# Designing a minibinder for a YtkA-like protein

The target is a YtkA-like domain-containing protein from Bacteriovoracales.

Target sequence: MKKLIALTIALFSLNAFSHCPNEIVLEQGELCFNYTWTNGPHLNGAHGGGHHHMMKNTGRPMASTLEVAFWKHGDSTHAPVQIEGLRIYPWMIMNNGMEHGSRPETLTYDSARGIYIVSDLYFSKMMGYWEVRFAVLAGSDFDPKSDYVQKFEVEFK

Starting binder: MSKLEELLKDFRYYLNFVKYVYPSPDEKYSKSESFRKEFIELAKKMGLSKKDIKKLIKIMDKEEKKFKKEVEELKKEKKK

This is the structural model for those sequences.
């Protein structure tokens, strides 16, 4: 009985916290977000030899697509929130300390579903790891190395 | 693997990324030059000797030359 009560309390606690699987703090307040890869994530450059016709896959890069939903922290309805000036971009951190972007991503909003769609995300195979970074552009200088407000590491399978 | 060999391995991977990811030759050339400059600065930051930095530059220039030939070959294939 104590274990069943504790499990029930834990399930209610998980529901409250699962409303905010990821937090992002903005000037306007704290939001929650969740994301889903609808294509990929794809890791490009399987052999790294410059032979674009050597393998069956031809070596052409594959773009990845990410869907992201935002809502106010504590809003159990998950009412969609749009963020003015939002940028969601890929960033590479190499084992040797270098950092690099990728080609320009594409960000669109699907108002029917209340979600952002990030397309044209390209991830190359390198010694290091990739992040997806979130920034809010406010008309001042933007430094992709430091001016992000949230990020997560891309996991390739 | 030495610091120099690690940098060269990463530089070769990065040229391959540039070749496949950026669509236009101008973008490929611009980005590859940017990475070359960054790798030189990284080598200095990592404390490589002046002798090793000169060696790095020499080998990177060879890799850039190979890369540019590959980009030009891709341009010729596209025009056909």
């Amino acid at each position: 009985m104590k274990k069943l009560i504790a499990l029930t309390i834990a399930l209610f606690s998980l529901n409250a916290f699962s409303h905010c699987p990821n937090e992002i703090v903005l000037e306007q307040g704290e939001l929650c977000f969740n994301y889903t890869w609808t294509n990929g994530p794809h890791l490009n450059g399987a052999h790294g030899g410059g032979h674009h016709h050597m393998m069956k896959n031809t070596g052409r890069p594959m773009a990845s697509t990410l869907e992201v939903a935002f809502w106010k922290h504590g809003d159990s309805t998950h009412a969609p929130v749009q963020i003015e000036g939002l940028r969601i971009y890929p960033w590479m951190i190499m084992n040797n300390g270098m950092e690099h972007g990728s080609r320009p991503e594409t960000l669109t909003y699907d108002s029917a579903r209340g979600i952002y769609i990030v397309s044209d995300l390209y991830f190359s195979k390198m010694m290091g790891y990739w992040e997806v970074r979130f920034a809010v552009l406010a008309g001042s200088d933007f430094d992709p190395k430091s001016d992000y407000v949230q990020k997560f590491e891309v996991e390739f399978k | 693997m030495s610091k120099l060999e690690e940098l060269l391995k990463d530089f070769r991977y990065y040229l391959n990324f540039v070749k496949y990811v950026y669509p236009s030759p101008d973008e490929k050339y611009s980005k590859s030059e940017s990475f070359r400059k960054e790798f030189i600065e990284l080598a200095k930051k990592m404390g490589l000797s002046k002798k090793d930095i000169k060696k790095l530059i020499k080998i990177m220039d060879k890799e850039e030359k190979k890369f540019k030939k590959e980009v030009e070959e891709l341009k010729k294939e596209k025009k056909k």

Nothing here comes from a binding experiment: every structure and every effect is a prediction.

## The helices and the target's methionines

We begin with p.Leu7Gln, in the binder's first helix, where the leucine has no steady contact with the target. Is this a downgrade from the baseline, our best design so far? Yes, a predicted downgrade. The variant has no reliable docked arrangement. Lost contacts cannot explain that, though the leucine may support the binder's own fold.

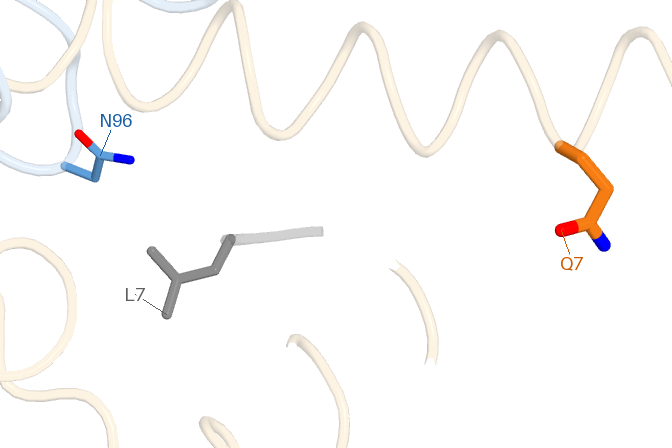
Binder replacement p.Leu7Gln near target Asn96, with the old side chain in gray, the new one in orange and target residues in blue. Here and below, any dashes link polar atoms that lie close in one sampled model; some don't hold up in repeat predictions, and the text doesn't count them.

Binder Glu70, in the third helix, also lacks a steady contact. Would p.Glu70Asp make binding worse or better? Neither, by prediction. Aspartate keeps the charge and likewise stays off the target.

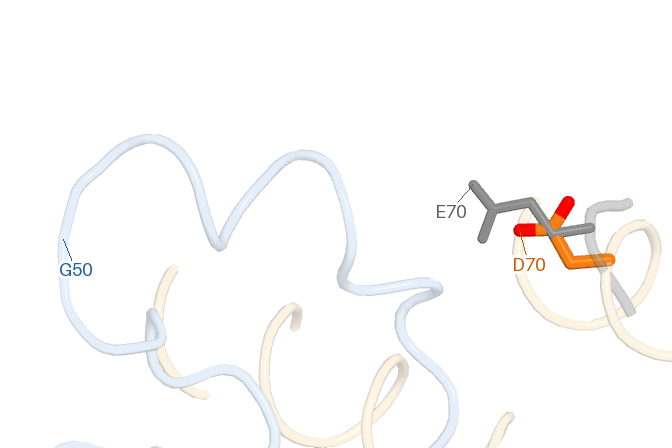
Binder replacement p.Glu70Asp, with target Gly50.

In p.Glu6Ala/p.Leu42Val, the first-helix glutamate has no lasting contact, while the second-helix leucine rests on target Asn96 and Met98. Would discarding this variant mean missing a better binder? Yes, a far better one in prediction, and it becomes the baseline. Val42 keeps both partners and Ala6 has no steady one, but the binder shifts. Its Asp10 now packs against target Met127 and hydrogen-bonds to that backbone, its Tyr22 bonds to the backbone of target Ser102, and its Glu38 loses a bond to target His100. Smaller side chains may allow a better seating, though neither replacement can be credited alone.

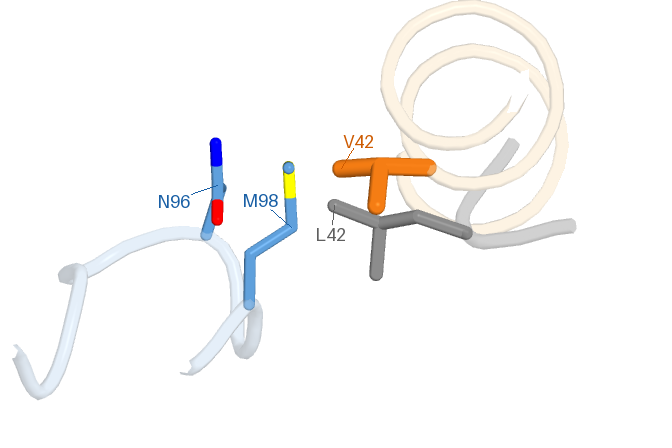
Binder replacement p.Leu42Val, with target Asn96 and Met98.

Now take p.Leu7Lys/p.Phe35Pro/p.Glu38Ala. Leu7 grazes target Asn96; in the second helix, Phe35 lies against target Met94, Met98, His100 and Met126, and Glu38 against Met98. Does the trio reduce affinity? Yes, predicted affinity falls steeply, and no dependable pose emerges. Proline removes a broad nonpolar surface and tends to break helices, but the other replacements may share the blame.

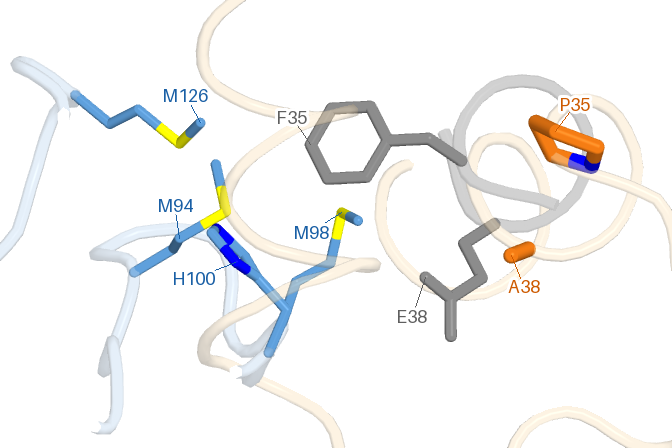
Binder replacements p.Phe35Pro/p.Glu38Ala, with target Met94, Met98, His100 and Met126.

Binder Phe39, also in the second helix, touches target Met94 and Met98. What does p.Phe39Leu do to recognition? Modelled recognition improves, so we carry it forward. Leucine keeps only Met98, and the pose moves again: binder Asp10 trades its bond to the Met127 backbone for one to target Asn96, and binder Phe17 gains target Met126. A smaller nonpolar group perhaps lets the helices settle more comfortably.

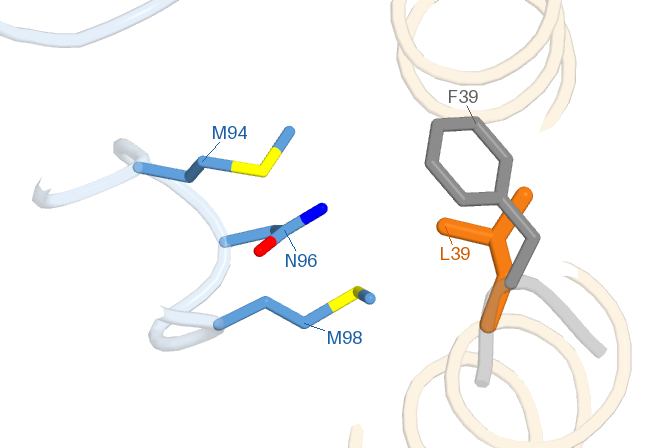
Binder replacement p.Phe39Leu, with target Met94, Asn96 and Met98.

In p.Asn16His/p.Phe35Tyr, the first-helix asparagine brushes target Gly45, and the phenylalanine packs against target Met94 and Met98. Does this variant outperform the baseline? No, it is predicted to underperform. His16 makes no steady contact, and Tyr35 retains only Met98. A hydroxyl may be unwelcome among methionines, but we cannot separate the two replacements.

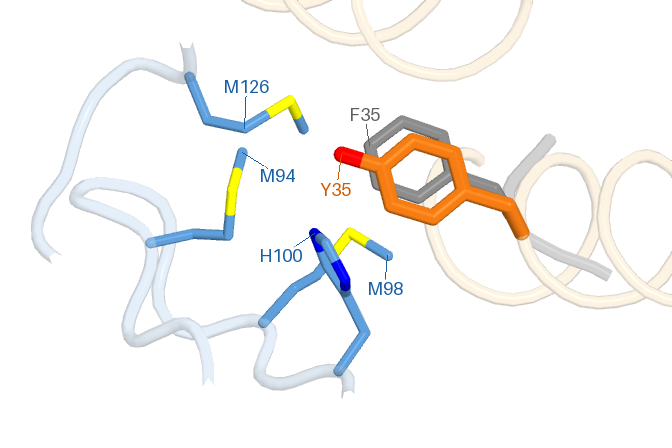
Binder replacement p.Phe35Tyr, with target Met94, Met98, His100 and Met126.

## The aromatic contacts

Binder Tyr22, in the loop after the first helix, lies on target Ser102 and Arg103 and hydrogen-bonds to the Ser102 backbone. Should p.Tyr22Phe count as a downgrade? No, it is a computed upgrade and our new baseline. The bond disappears while the ring keeps both partners. Packing seems to be what matters, since a hydrogen bond may only repay the cost of stripping water from the hydroxyl.

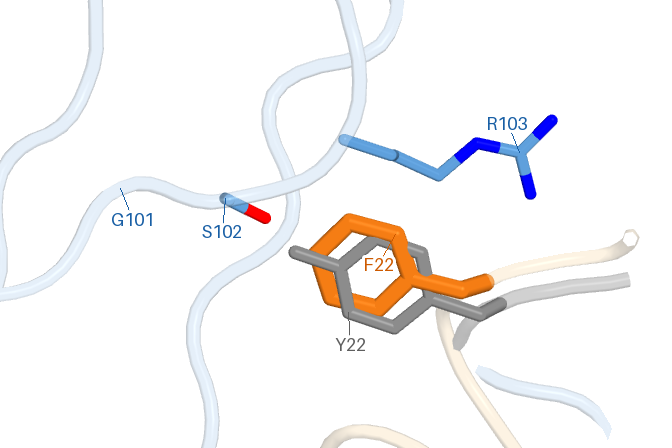
Binder replacement p.Tyr22Phe, with target Gly101, Ser102 and Arg103.

From the first helix, binder Phe17 reaches target Met92, Ser102, Ser124 and Trp130. Would p.Phe17Ile help or hurt? It hurts predicted binding badly. Isoleucine holds only Ser124, and the binder shifts, bringing its Asp10 against target Met127. Being nonpolar is apparently not enough: a short, branched side chain cannot span what the flat ring covers.

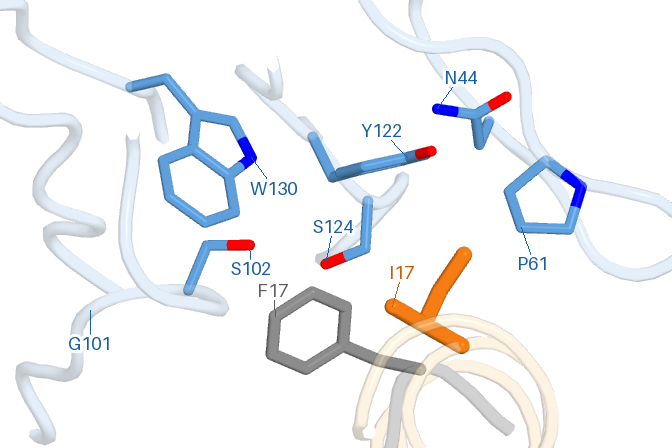
Binder replacement p.Phe17Ile, with target Asn44, Pro61, Gly101, Ser102, Tyr122, Ser124 and Trp130.

Binder Phe35 currently touches target Met94, Met98 and His100. Would we miss a better binder by passing over p.Phe35Glu? No, expected binding declines. Glutamate keeps Met98 and hydrogen-bonds to His100 but loses Met94. The new bond probably cannot pay for placing a charge on this greasy surface.

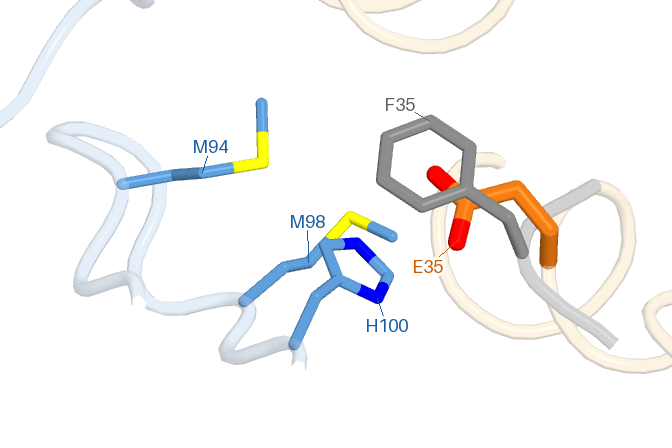
Binder replacement p.Phe35Glu, with target Met94, Met98 and His100.

## Along the first helix and its loop

Binder Ala6 only skims target Met127. Does p.Ala6Leu lower affinity? No, predicted affinity holds steady. Despite its extra reach, leucine also just skims that methionine.

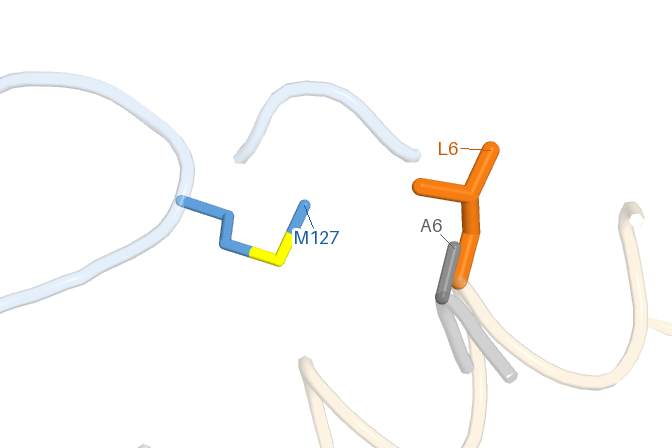
Binder replacement p.Ala6Leu, with target Met127.

And how does p.Ala6Ile, at that same glancing contact, affect recognition? It looks essentially the same in the model. Isoleucine gets no firmer hold on target Met127, suggesting that this position is too peripheral for bulk to help.

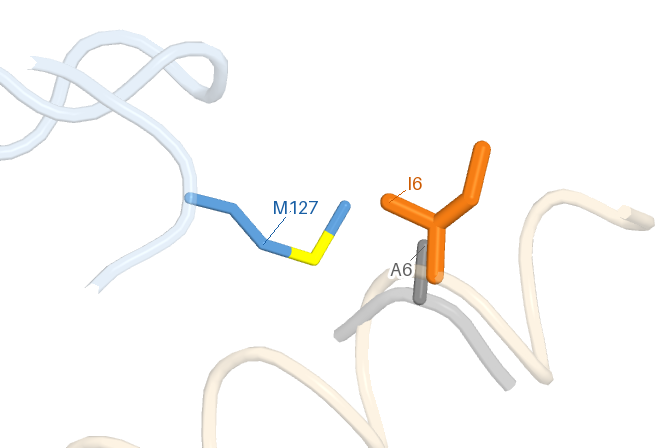
Binder replacement p.Ala6Ile, with target Met127.

Next comes p.Lys9Leu/p.Tyr13Leu/p.Tyr20Leu, all in the first helix. Lys9 touches target Met127, Tyr13 covers target Lys125, Met126 and Met127, and Tyr20 grazes target Gly59 and Pro61. Do three leucines outperform the baseline? Yes, by prediction, and all three stay. Leu9 and Leu13 keep their predecessors' partners, while Leu20 settles against Gly59. Leucine favors helices and suits methionine neighbors, which may explain the gain, although no single replacement is isolated.

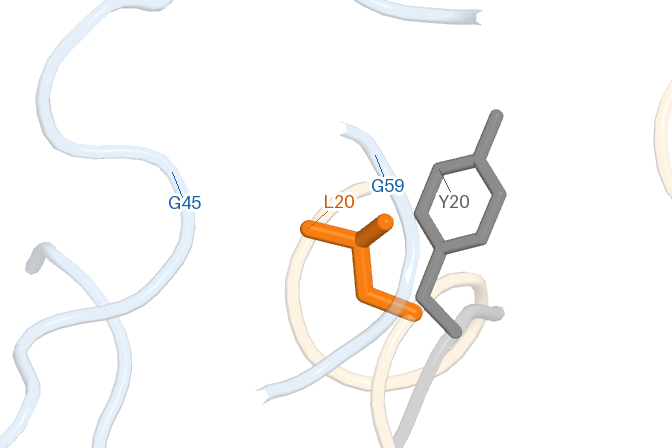
Binder replacement p.Tyr20Leu, with target Gly45 and Gly59.

Binder Phe22 still rests on target Ser102 and Arg103. Is restoring the hydroxyl with p.Phe22Tyr a downgrade? No, the prediction is a lateral move, and phenylalanine stays. Tyrosine keeps the packing and bonds to the backbone of both residues, while target His100 passes from binder Phe35 to Phe17. Again the bonds bring no net gain, but phenylalanine's earlier advantage does not recur, so it may depend on context.

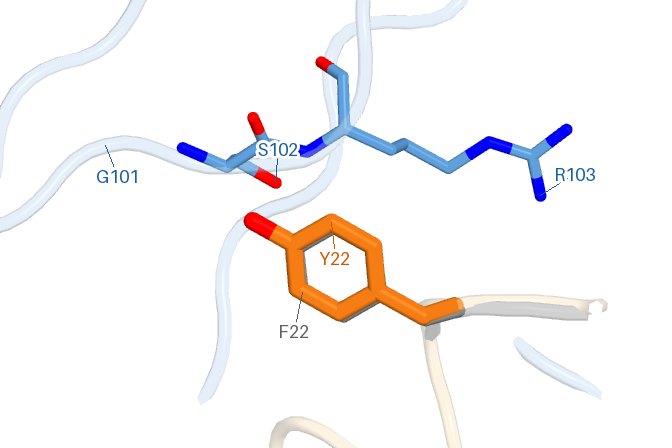
Binder replacement p.Phe22Tyr, with target Gly101, Ser102 and Arg103.

Binder Leu9 leans on target Met127. Would p.Leu9Val make things worse or better? Neither, as computed. Valine reaches the same methionine, so a smaller nonpolar group appears sufficient.

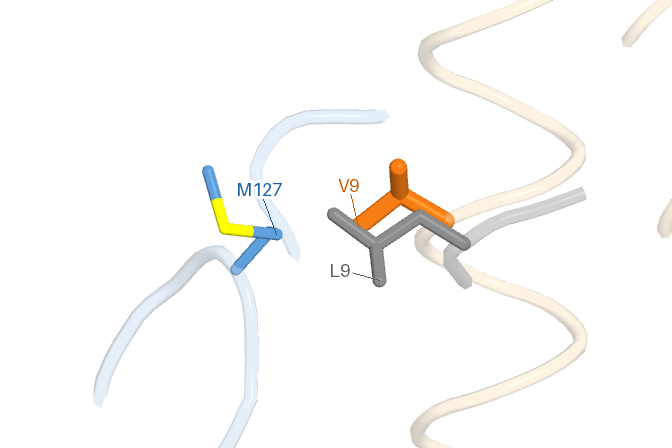
Binder replacement p.Leu9Val, with target Met127.

## Around His100 and Met126

Return to binder Phe35, against target Met94, Met98 and His100. Would leaving out p.Phe35Ile cost us a better binder? No, it is predicted to bind about the same. Isoleucine keeps Met98 and His100, and binder Phe17 loses target Met126. Since isoleucine and glutamate both give up Met94 but only glutamate does worse, nonpolar character probably matters more here than a ring.

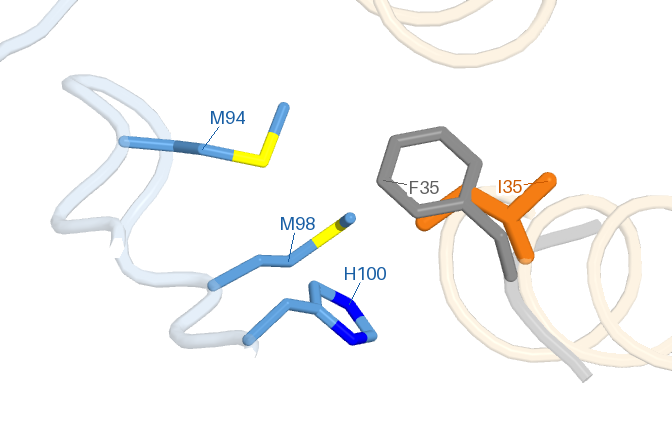
Binder replacement p.Phe35Ile, with target Met94, Met98 and His100.

Binder Glu38 packs against target Met98 and is once more hydrogen-bonded to His100. Does p.Glu38Asp reduce affinity? No, modelled affinity is steady. The shorter aspartate keeps Met98 but drops the bond, and His100 packing moves from binder Phe35 to Phe17. That bond looks dispensable.

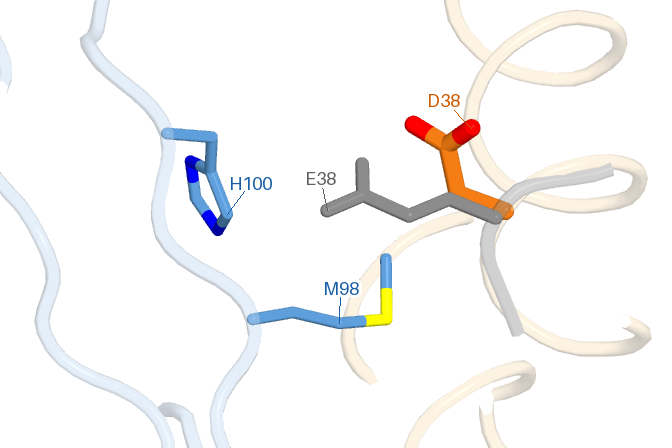
Binder replacement p.Glu38Asp, with target Met98 and His100.

Consider p.Leu13Asn/p.Glu38Lys/p.Ile40Val. Leu13 covers target Lys125, Met126 and Met127, Glu38 has its Met98 contact and His100 bond, and Ile40 in the second helix has no steady partner. What happens to recognition? It suffers in the prediction. Asn13 merely brushes Lys125 and Met126, Lys38 keeps only Met98, and Val40 stays clear. Binder Phe17 exchanges target Met126 for Asn44, Tyr122 and Phe123. Lost nonpolar cover at position 13 is a plausible cause, but so is the charge reversal at 38.

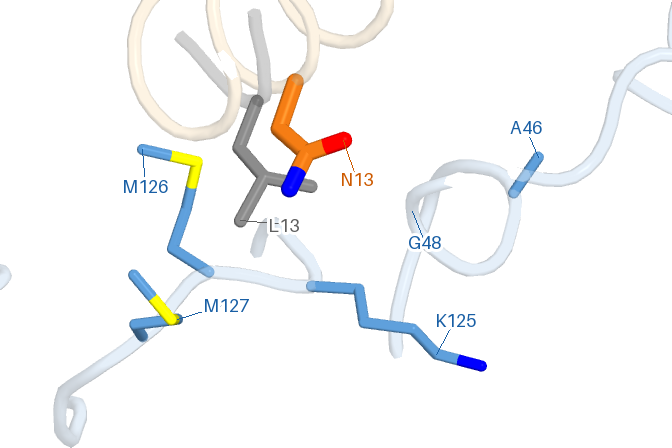
Binder replacement p.Leu13Asn, with target Ala46, Gly48, Lys125, Met126 and Met127.

In p.Phe17Ile/p.Phe22Gln, the first ring touches target Ser102, Ser124, Met126 and Trp130, and the second touches Ser102 and Arg103. Does this variant beat the baseline? No, its predicted binding is far poorer, with no trustworthy placement on the target. The isoleucine was very costly alone, so we cannot tell how much the glutamine adds.

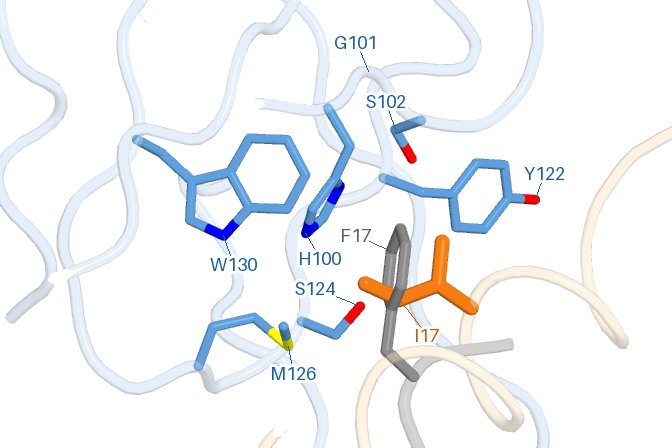
Binder replacement p.Phe17Ile, with target His100, Gly101, Ser102, Tyr122, Ser124, Met126 and Trp130.

## What the target asks of a binder

The best design carries p.Glu6Ala/p.Lys9Leu/p.Tyr13Leu/p.Tyr20Leu/p.Tyr22Phe/p.Phe39Leu/p.Leu42Val. It is predicted to bind far better than the start, with a confidently modelled interface.

Final binder: MSKLEALLLDFRLYLNFVKLVFPSPDEKYSKSESFRKELIEVAKKMGLSKKDIKKLIKIMDKEEKKFKKEVEELKKEKKK

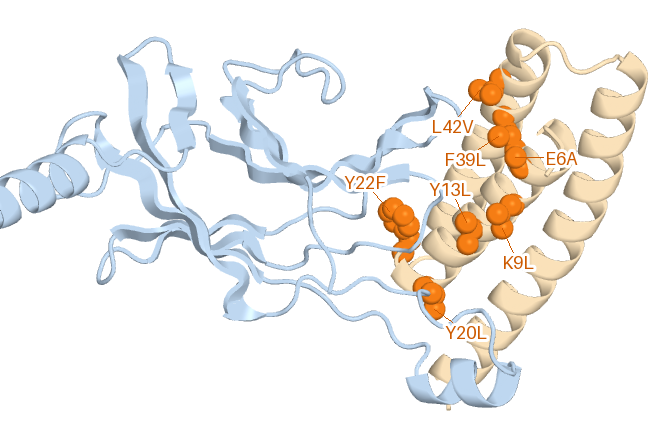
The final complex, with the target in pale blue, the binder in pale orange and side chains that differ from the start as orange spheres.

The predictions favor nonpolar packing of the right size. Binder position 17 wants a broad ring against target Ser124, Met126 and Trp130, and position 22 accepts phenylalanine or tyrosine over target Ser102 and Arg103. Leucine or valine at binder position 9 and leucine at 13 suit the target's Lys125 to Met127 loop, while leucine at 20 meets Gly59. Around target Met98, the binder does well with phenylalanine or isoleucine at 35, leucine at 39 and valine at 42.

Binder Asp10, Tyr14, Val21 and Pro23 also form part of the interface, the first bonding to target Asn96, the second packing on Met92, His100 and Met126, and the last two on Arg103. They are never varied, so their needs remain unknown.

The predictions argue against isoleucine at binder position 17, glutamate at 35 and glutamine at 7, and less certainly against proline or tyrosine at 35 and asparagine at 13. They offer no reward for extra bulk at 6, or for adding side-chain hydrogen bonds at 22 or 35.